Side-chain changes in a nanobody against an NlpE domain protein

The target was the NlpE N-terminal domain-containing protein of Myroides guanonis.

Target sequence, possibly a single domain of the protein: MKYLILFSLITLSIACSQKDLIIQNIEKNIGSKISKEVKKVYIINENSIACIKCFNAFISYVQDKELDKDELLIVNNTGNSVDIDSFKTKKNTYIMHDYDFISEPHLGVMYIKNSKTDSILNITPENIMDFITSNSR

Starting nanobody, numbered sequentially along the chain: EVQLQESGGGLVQAGGSLRLSCAASGSISSKDIRGWYRQAPGKQREVVAVINKFGVSLYVDSVKGRFTISRDNAKNTVYLQMNSLKPEDTAVYYCNVWYFGDDGRDEWGKGTLVTVSS

Modelled complex:
């Protein structure tokens, strides 16, 4: 009985410790916890750029978008390609400069449920047009 | 209908500089990405640099630090400043408008030849 309870606690602890290193790294960089109300985190991570057209289109989309209170934008400005002045006045936006930041996605959306990453959308050449069309307005 | 006109191409020695211009005429959507592409003989057209309406610019690695894309919205013109040119930069350079926020179509200029001699 003790070992079953201990095994359960170890399994739960392992699951907790495996949760969301990306969210923890974001919180470390911005100096605060992500609000429990956040449901979407938009990620622009210049540490890895596979498709410069996709990157620029997604950037343009989030620059035009008014973020709701449950949305957050994270910009990791390590490539000096982004003019951070365009993001300084944007609500729910944090600019980072972390050359060691590892994110999934590098470009796209983290969907958050119960303060944990539930799913992700990586922006690719194949889905950028569908993403823009479905989420424009 | 958009018409794109490139200028500024020519022959230059390695290490030299050129500035390309692309003037656009006609009605242009505010949901566009402007860019420069190039096509060397026997190769596929490749992206060089892209810029959005907010001035965010991105470059292919082979030109980073040497090329600068810029945009003058008042003149409806995009520029490519090419410094430290190499023979490998020899290509026809094409101006592009990508309407990513509309129908996703591309509009292309006719191209301007850049030749970099060793």
């Amino acid at each position: 009985m003790k070992y079953l309870i201990l095994f359960s606690l170890i399994t739960l602890s392992i699951a907790c410790s495996q949760k969301d290193l990306i969210i923890q790294n974001i919180e470390k960089n911005i100096g605060s916890k992500i609000s429990k109300e956040v449901k979407k985190v938009y990620i622009i991570n210049e540490n890895s750029i596979a498709c410069i057209k996709c990157f620029n289109a997604f950037i343009s989309y989030v620059q035009d978008k008014e973020l709701d209170k449950d949305e957050l934008l994270i910009v990791n400005n390590t490539g000096n390609s982004v003019d951070i002045d365009s993001f300084k006045t944007k609500k729910n936006t944090y600019i980072m400069h972390d050359y060691d930041f590892i994110s999934e996605p590098h470009l796209g959306v983290m969907y958050i449920k119960n303060s944990k990453t539930d799913s992700i959308l990586n922006i690719t050449p194949e889905n950028i047009m569908d993403f823009i069309t479905s989420n424009s307005r | 209908e958009v018409q794109l006109q490139e200028s500024g191409g020519g022959l230059v020695q390695a290490g030299g500089s050129l500035r390309l211009s692309c003037a656009a005429s006609g009605s242009i959507s505010s949901k566009d990405i402007r860019g420069w592409y190039r096509q060397a003989p026997g190769k596929q057209r490749e992206v060089v640099a892209v810029i959005n309406k907010f001035g965010v610019s991105l470059y292919v690695d082979s030109v980073k630090g040497r090329f600068t894309i810029s945009r003058d919205n008042a003149k409806n013109t995009v520029y490519l400043q090419m410094n430290s040119l190499k023979p490998e930069d020899t290509a026809v350079y094409y101006c592009n408008v990508w309407y990513f926020g509309d129908d996703g179509r591309d509009e292309w200029g006719k191209g301007t030849l850049v030749t970099v001699s060793s």

All structures and effects on binding described here were computed predictions, and none was measured.

The first candidate carried asparagine 52 to valine in CDR2 and phenylalanine 100 to tryptophan in CDR3. Its predicted interaction with the target was far weaker than that of the reference, the best design so far and here still the starting nanobody. Asn52 had hydrogen bonded to the target's Asn56 and Gln63, while Phe100 had rested against target Ala57, Ser60 and Ile132. The candidate could not be placed reliably on the target. Valine has no polar side chain and tryptophan needs more room, so either may have been responsible.

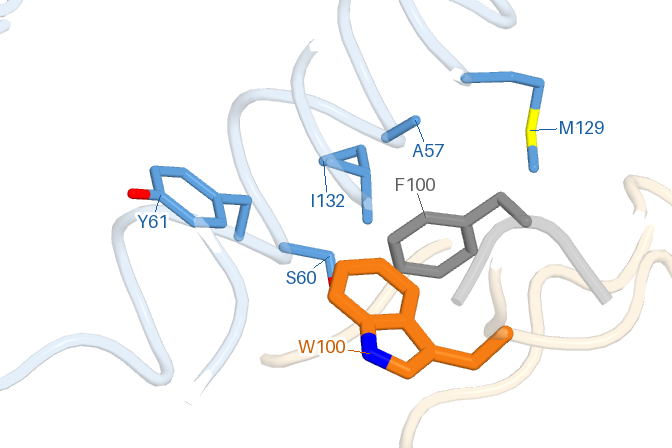
Phenylalanine 100 to tryptophan, overlaid on the reference pose near target Ala57, Ser60 and Ile132, with the old side chain gray, the new one orange and target residues blue. Throughout, dashed lines are the polar contacts of just the one model drawn; the text goes by what most predictions agree on, which may be fewer bonds.

Next came valine 56 to threonine and leucine 58 to asparagine, both in CDR2. Relative to the reference, predicted affinity was raised. Thr56 kept valine's backbone hydrogen bond to target Asn56 and its contact with Ile59, and added a hydrogen bond to Gln63. Leu58 had lain against target Ile52, Phe55, Asn56 and Ser81, whereas Asn58 leaned on Phe55 and hydrogen bonded to Asn56. Binder Val50 and Asn52 lost bonds to that asparagine, and Asn52 found one to target Ser60. Polar groups on side chains of similar size apparently suited this partly polar surface. The candidate became the reference.

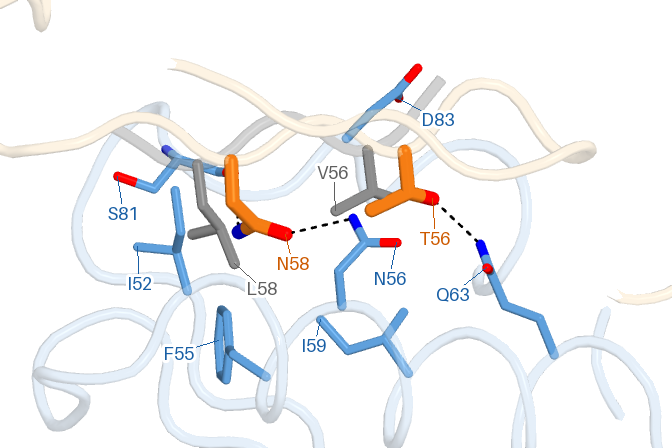
Valine 56 to threonine and leucine 58 to asparagine, with target Phe55, Asn56, Ile59 and Gln63.

The binder with glycine 55 to tryptophan in CDR2 and tryptophan 98 to glutamine in CDR3 was a far weaker predicted hit than the reference. Gly55 had made no lasting contact, but Trp98 had covered the target's Lys53, Ala57 and Met129. No dependable pose emerged. Glutamine probably could not replace that broad nonpolar face, although losing a flexible glycine might also have strained CDR2.

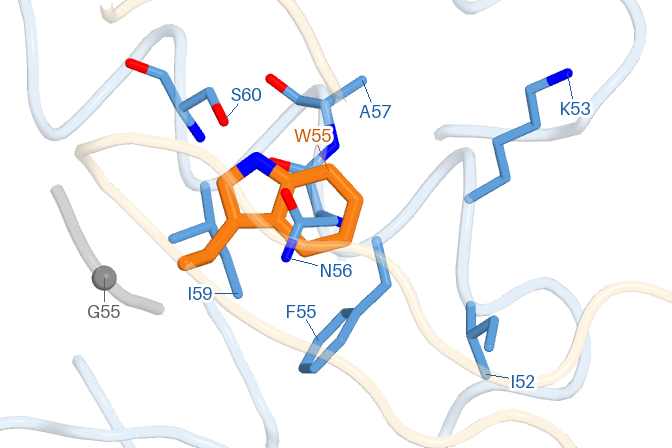
Glycine 55 to tryptophan, overlaid on the reference pose, with target Asn56, Ile59 and Ser60.

Carrying serine 30 to arginine and lysine 31 to leucine in CDR1, the binder formed a stronger predicted interaction than the reference did. Neither original residue had engaged the target consistently. Arg30 now formed a salt bridge with target Asp64, and Leu31 settled against the same residue. Binder Lys53 gave up its own bridge to Asp64, and Asn52 its bond to target Ser60. Recruiting CDR1, with a long cation beside a nonpolar neighbor, seemed to outweigh those losses. Both changes entered the reference.

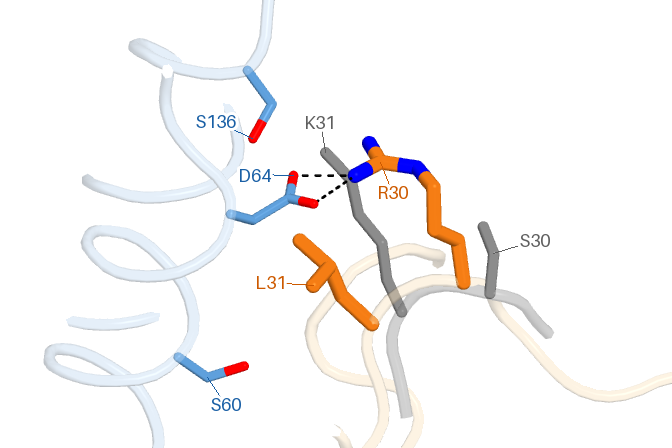
Serine 30 to arginine and lysine 31 to leucine, with target Ser60, Asp64 and Ser136.

Another candidate combined asparagine 52 to leucine and threonine 56 to isoleucine in CDR2 with phenylalanine 100 to tyrosine and glycine 104 to serine in CDR3. Predicted affinity fell far below that of the reference. Asn52 and Thr56 had both hydrogen bonded to target Gln63, Phe100 had contacted target Ser60 and Ile132, and Gly104 had grazed Met129. The binding geometry became uncertain. Removing both polar partners of Gln63 was a plausible cause, though the CDR3 changes could not be excluded.

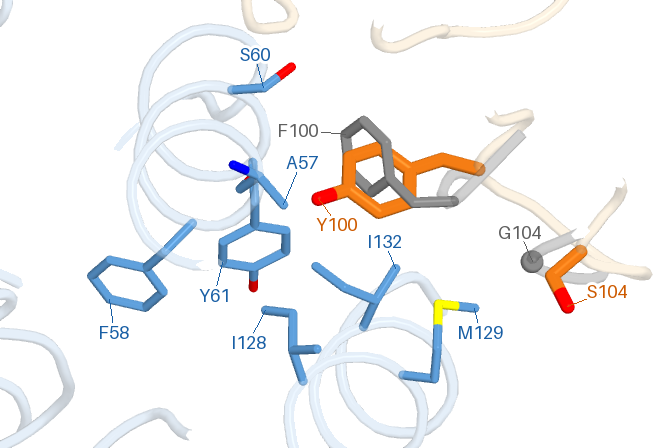
Phenylalanine 100 to tyrosine and glycine 104 to serine, overlaid on the reference pose, with target Ser60, Met129 and Ile132.

The binder with isoleucine 28 to leucine, leucine 31 to isoleucine and aspartate 32 to tyrosine in CDR1, plus serine 57 to alanine in CDR2, was a weaker predicted hit than the reference. Position 28 stayed clear of the target. Unlike the aspartate, Tyr32 reached it, hydrogen bonding to the backbone of target Ala57 and Tyr61 and touching Ser60 and Ile132. However, Ile31 and binder Arg30 lost hold of target Asp64, which returned to binder Lys53, and position 57 lost its backbone bond to target Ser81. The tyrosine's new contacts may not have repaid the loss of CDR1's grip on Asp64.

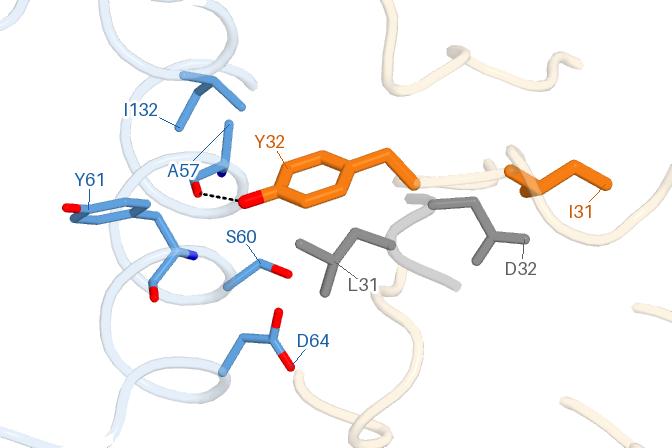
Aspartate 32 to tyrosine and leucine 31 to isoleucine, with target Ala57, Tyr61, Asp64 and Ile132.

Carrying lysine 53 to serine and serine 57 to threonine in CDR2, the binder was predicted to interact far more weakly than the reference. Position 53 had no stable contact before or after. Thr57 only brushed target Asn56 and Ser81, where serine had made a backbone hydrogen bond to Ser81. These small differences did not explain so large a decline.

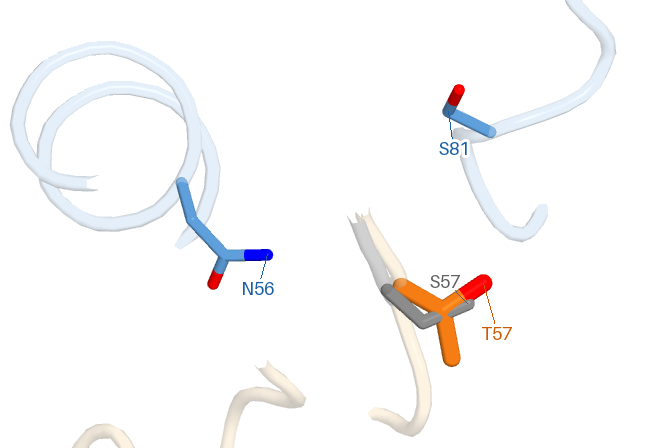
Serine 57 to threonine, with target Asn56 and Ser81.

The next candidate brought together isoleucine 28 to leucine and isoleucine 33 to valine in CDR1, serine 57 to alanine in CDR2, and aspartate 103 to glutamate in CDR3. Its predicted affinity was higher than that of the reference. Val33 kept isoleucine's contacts with target Asn56 and Ala57. Leu28 remained out of contact, and Glu103 skimmed target Thr133 instead of Met129. Position 57 again lost its bond to target Ser81, which thus appeared dispensable. Elsewhere, binder Val50 gained contact with target Lys53, binder Asn96 hydrogen bonded to that lysine, and binder Asn52 gained a backbone bond to target Asn56, while Phe100 left target Ser60. The smaller valine may have let the target helix sit closer, but its effect was not isolated. All four changes passed into the reference.

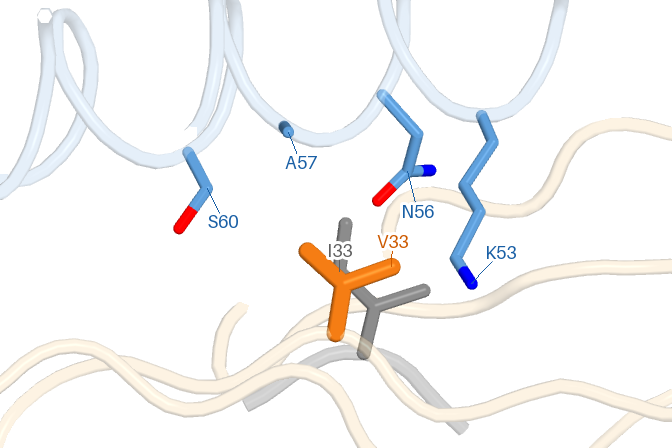
Isoleucine 33 to valine, with target Lys53, Asn56, Ala57 and Ser60.

The binder with valine 50 to arginine and asparagine 58 to leucine in CDR2, and arginine 105 to tyrosine and aspartate 106 to serine in CDR3, was a far weaker predicted hit than the reference. Val50 had nestled against target Ile52, Lys53 and Asn56, and Asn58 had hydrogen bonded to Asn56 and Ser81. Arg105 had been marginal, but Asp106 had formed a salt bridge with target Lys53. No convincing complex was found. Adding a cation near that lysine while removing its counterion was probably unfavorable.

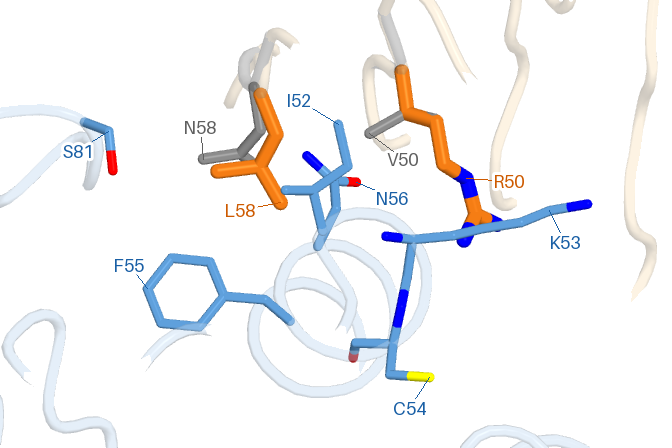
Valine 50 to arginine and asparagine 58 to leucine, overlaid on the reference pose, with target Ile52, Lys53, Asn56 and Ser81.

With phenylalanine 54 to tryptophan in CDR2 and arginine 105 to lysine in CDR3, the modelled interaction was far weaker than that of the reference. Trp54 retained phenylalanine's contacts with target Gln63 and Asp64 and added a hydrogen bond to Asp64, but no longer touched Ser60. Lys105 lost a glancing contact with target Met129. Binder Lys53 regained its bridge to Asp64, while Val50 parted from target Lys53. The larger ring may have shifted the fit, although the contacts hardly accounted for the size of the loss.

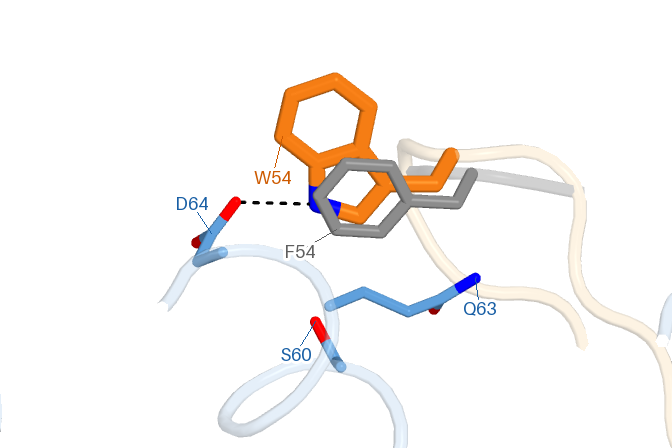
Phenylalanine 54 to tryptophan, with target Ser60, Gln63 and Asp64.

Aspartate 32 to tyrosine and valine 33 to isoleucine in CDR1 were then paired with tyrosine 99 to arginine and glycine 104 to phenylalanine in CDR3. Predicted affinity dropped far below that of the reference. Tyr32 lay against target Thr133, and Arg99 lost tyrosine's faint contact with Met129. Phe104, in place of a peripheral glycine, took over target Asn56 and Ala57, which position 33 no longer reached. Binder Asn52 lost its backbone bond to Asn56, and Val50 its contact with target Lys53. The pattern suggested a displaced binder whose new aromatic contacts came at the expense of established ones.

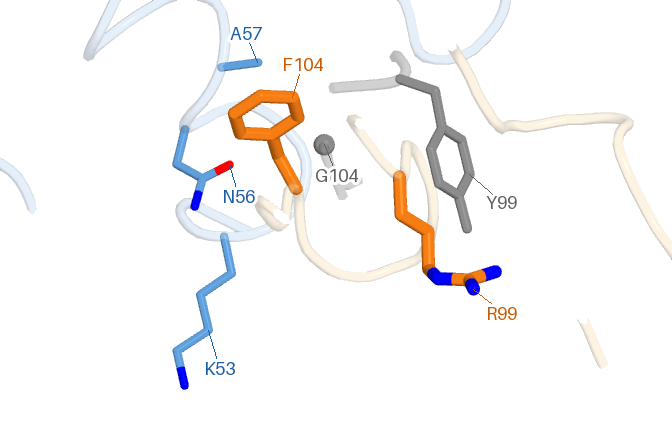
Glycine 104 to phenylalanine and tyrosine 99 to arginine, with the reference overlaid on the new pose beside target Lys53, Asn56 and Ala57.

The binder with valine 33 to histidine in CDR1 and phenylalanine 54 to leucine in CDR2 was a far weaker predicted hit than the reference. Val33 had fitted against target Asn56 and Ala57, and Phe54 had spanned Ser60, Gln63 and Asp64. The candidate had no trustworthy pose. Histidine may have been too large and polar for the first site, or leucine a poor substitute for a flat ring at the second.

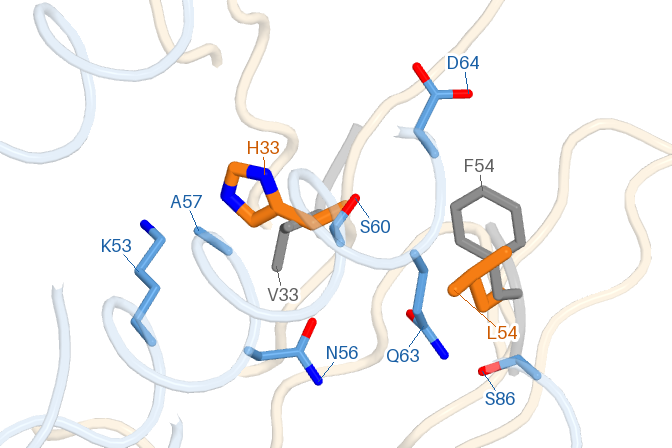
Valine 33 to histidine and phenylalanine 54 to leucine, overlaid on the reference pose, with target Asn56, Ala57, Gln63 and Asp64.

Carrying asparagine 96 to valine and aspartate 106 to isoleucine in CDR3, the binder formed a far weaker predicted interaction than the reference did. Both original residues had engaged target Lys53, one by a hydrogen bond and the other by a salt bridge. The complex was no longer well defined. Neither replacement could accept a hydrogen bond through its side chain, which probably left the lysine's charge poorly satisfied.

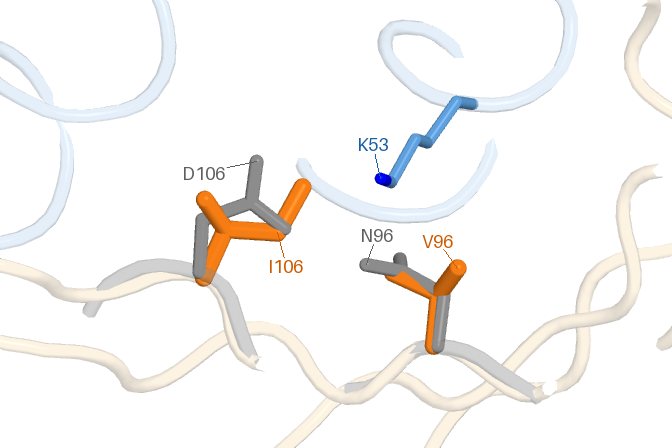
Asparagine 96 to valine and aspartate 106 to isoleucine, overlaid on the reference pose, with target Lys53.

A further candidate carried aspartate 32 to tyrosine and valine 33 to histidine in CDR1, tyrosine 59 to tryptophan in CDR2, and arginine 105 to phenylalanine in CDR3. Relative to the reference, predicted affinity was sharply lowered. Of the original residues, only Val33 had made firm contact, with target Asn56 and Ala57. The new pose was too uncertain to interpret, but crowding at position 33 would have fitted the earlier histidine result.

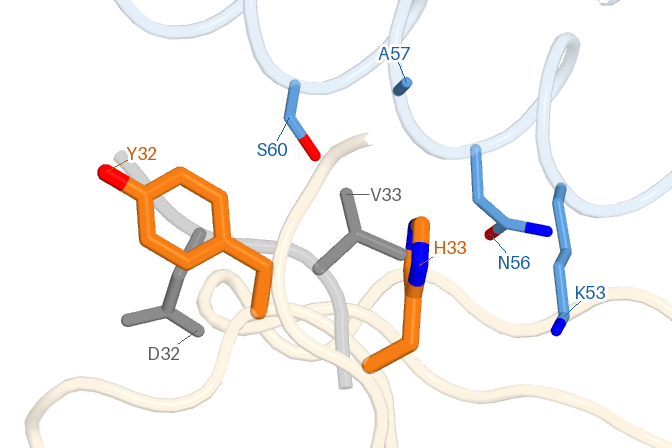
Valine 33 to histidine and aspartate 32 to tyrosine, with target Asn56, Ala57 and Ser60.

The binder with aspartate 32 to tyrosine and valine 33 to isoleucine in CDR1, and glycine 104 to phenylalanine and aspartate 106 to glutamate in CDR3, was a far weaker predicted hit than the reference. Tyr32 found no steady partner, while Ile33 and Glu106 preserved their predecessors' contacts. Phe104 spread over target Met129, Ile132 and Thr133. Yet binder Val50 again lost target Lys53, and Asn52 its hold on target Asn56 and Ser60. Added bulk may have eased CDR2 away from the helix.

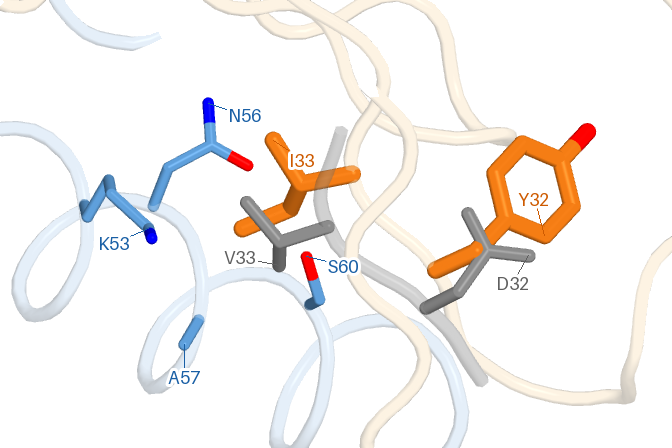
Valine 33 to isoleucine and aspartate 32 to tyrosine, with target Lys53, Asn56, Ala57 and Ser60.

Carrying leucine 31 to phenylalanine and valine 33 to isoleucine in CDR1, tyrosine 59 to histidine in CDR2, and asparagine 96 to serine in CDR3, the binder was predicted to interact far more weakly than the reference. Leu31 and Val33 had rested on the target helix, Tyr59 had grazed target Ile52, and Asn96 had bonded to target Lys53. No reliable arrangement remained. Larger CDR1 residues may have crowded the helix, or serine fallen short of the lysine.

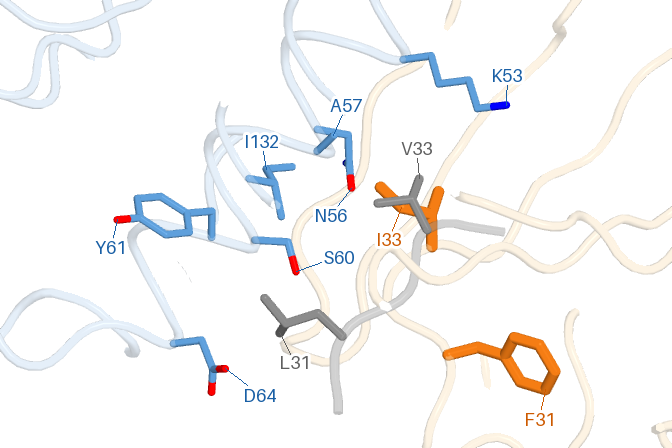
Valine 33 to isoleucine and leucine 31 to phenylalanine, with target Asn56, Ala57 and Asp64.

Next were leucine 31 to isoleucine in CDR1, valine 50 to glutamate and phenylalanine 54 to glycine in CDR2, and phenylalanine 100 to methionine in CDR3. Predicted affinity was far lower than that of the reference. Leu31 and Phe54 had both bordered target Asp64, Val50 had adjoined target Ile52, and Phe100 had covered target Met129, Ile132 and Thr133. The model could not settle on a pose. Losing two rings and placing a charge beside Ile52 were each plausible causes.

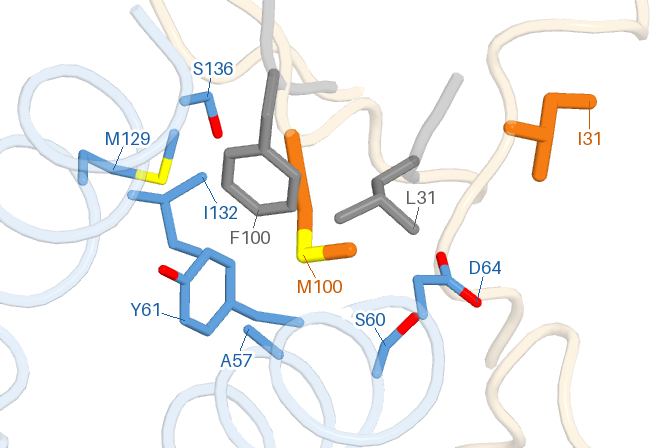
Phenylalanine 100 to methionine and leucine 31 to isoleucine, with target Asp64, Met129 and Ile132.

The binder with valine 50 to tryptophan, asparagine 52 to serine, phenylalanine 54 to tryptophan and asparagine 58 to tyrosine, all in CDR2, was a far weaker predicted hit than the reference. The original residues had lined the target helix from Ile52 to Asp64, with the asparagines bonding to Asn56, Gln63 and Ser81. The pose was again unresolved. Three larger rings and a shortened polar side chain probably disrupted this close fit.

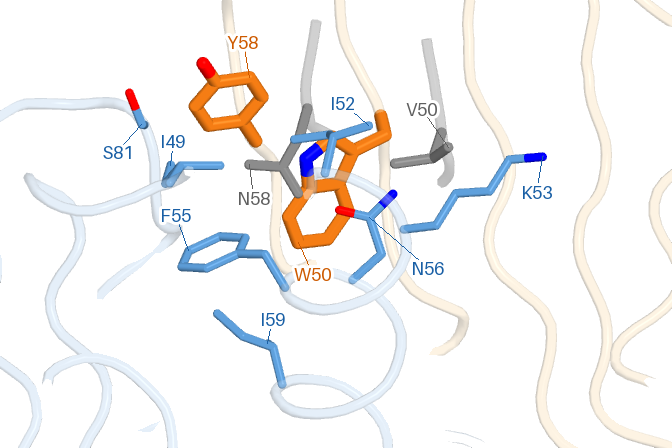
Asparagine 58 to tyrosine and valine 50 to tryptophan, with target Ile52, Phe55, Asn56 and Ser81.

The best design was therefore the reference established by the eighth candidate. It differed from the start by Leu28, Arg30, Leu31, Val33, Thr56, Asn58, Ala57 and Glu103, and was predicted to bind far better, with a confidently modelled interface.

Final sequence: EVQLQESGGGLVQAGGSLRLSCAASGSLSRLDVRGWYRQAPGKQREVVAVINKFGTANYVDSVKGRFTISRDNAKNTVYLQMNSLKPEDTAVYYCNVWYFGDEGRDEWGKGTLVTVSS

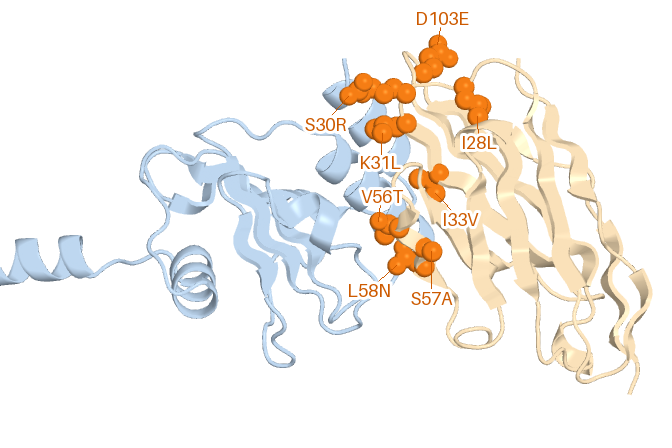
The final complex, with the target pale blue, the binder pale orange and side chains that differ from the start as orange spheres.

Since changes always came in groups, the preferences at single positions remained inferences. The predictions favored a binder fitted closely along the target helix from Ile52 to Asp64. Target Lys53 was best served by an acid at binder position 106 and hydrogen-bonding partners at Asn96 and framework Tyr37. Target Asn56 and Gln63 suited small polar residues, namely binder Asn52, Thr56 and Asn58, and target Asp64 suited binder Arg30 flanked by Leu31 and Phe54. Compact valines at binder positions 33, 47 and 50 covered target Ile52, Asn56 and Ala57, while binder Trp98 and Phe100 supplied aromatic surface for the second target helix around Met129 and Ile132. The predictions disfavored candidates that added bulk at binder positions 33, 50, 54 or 104, put a charge at 50, replaced the rings at 98 or 100, or removed the polar partners of target Lys53 and Gln63.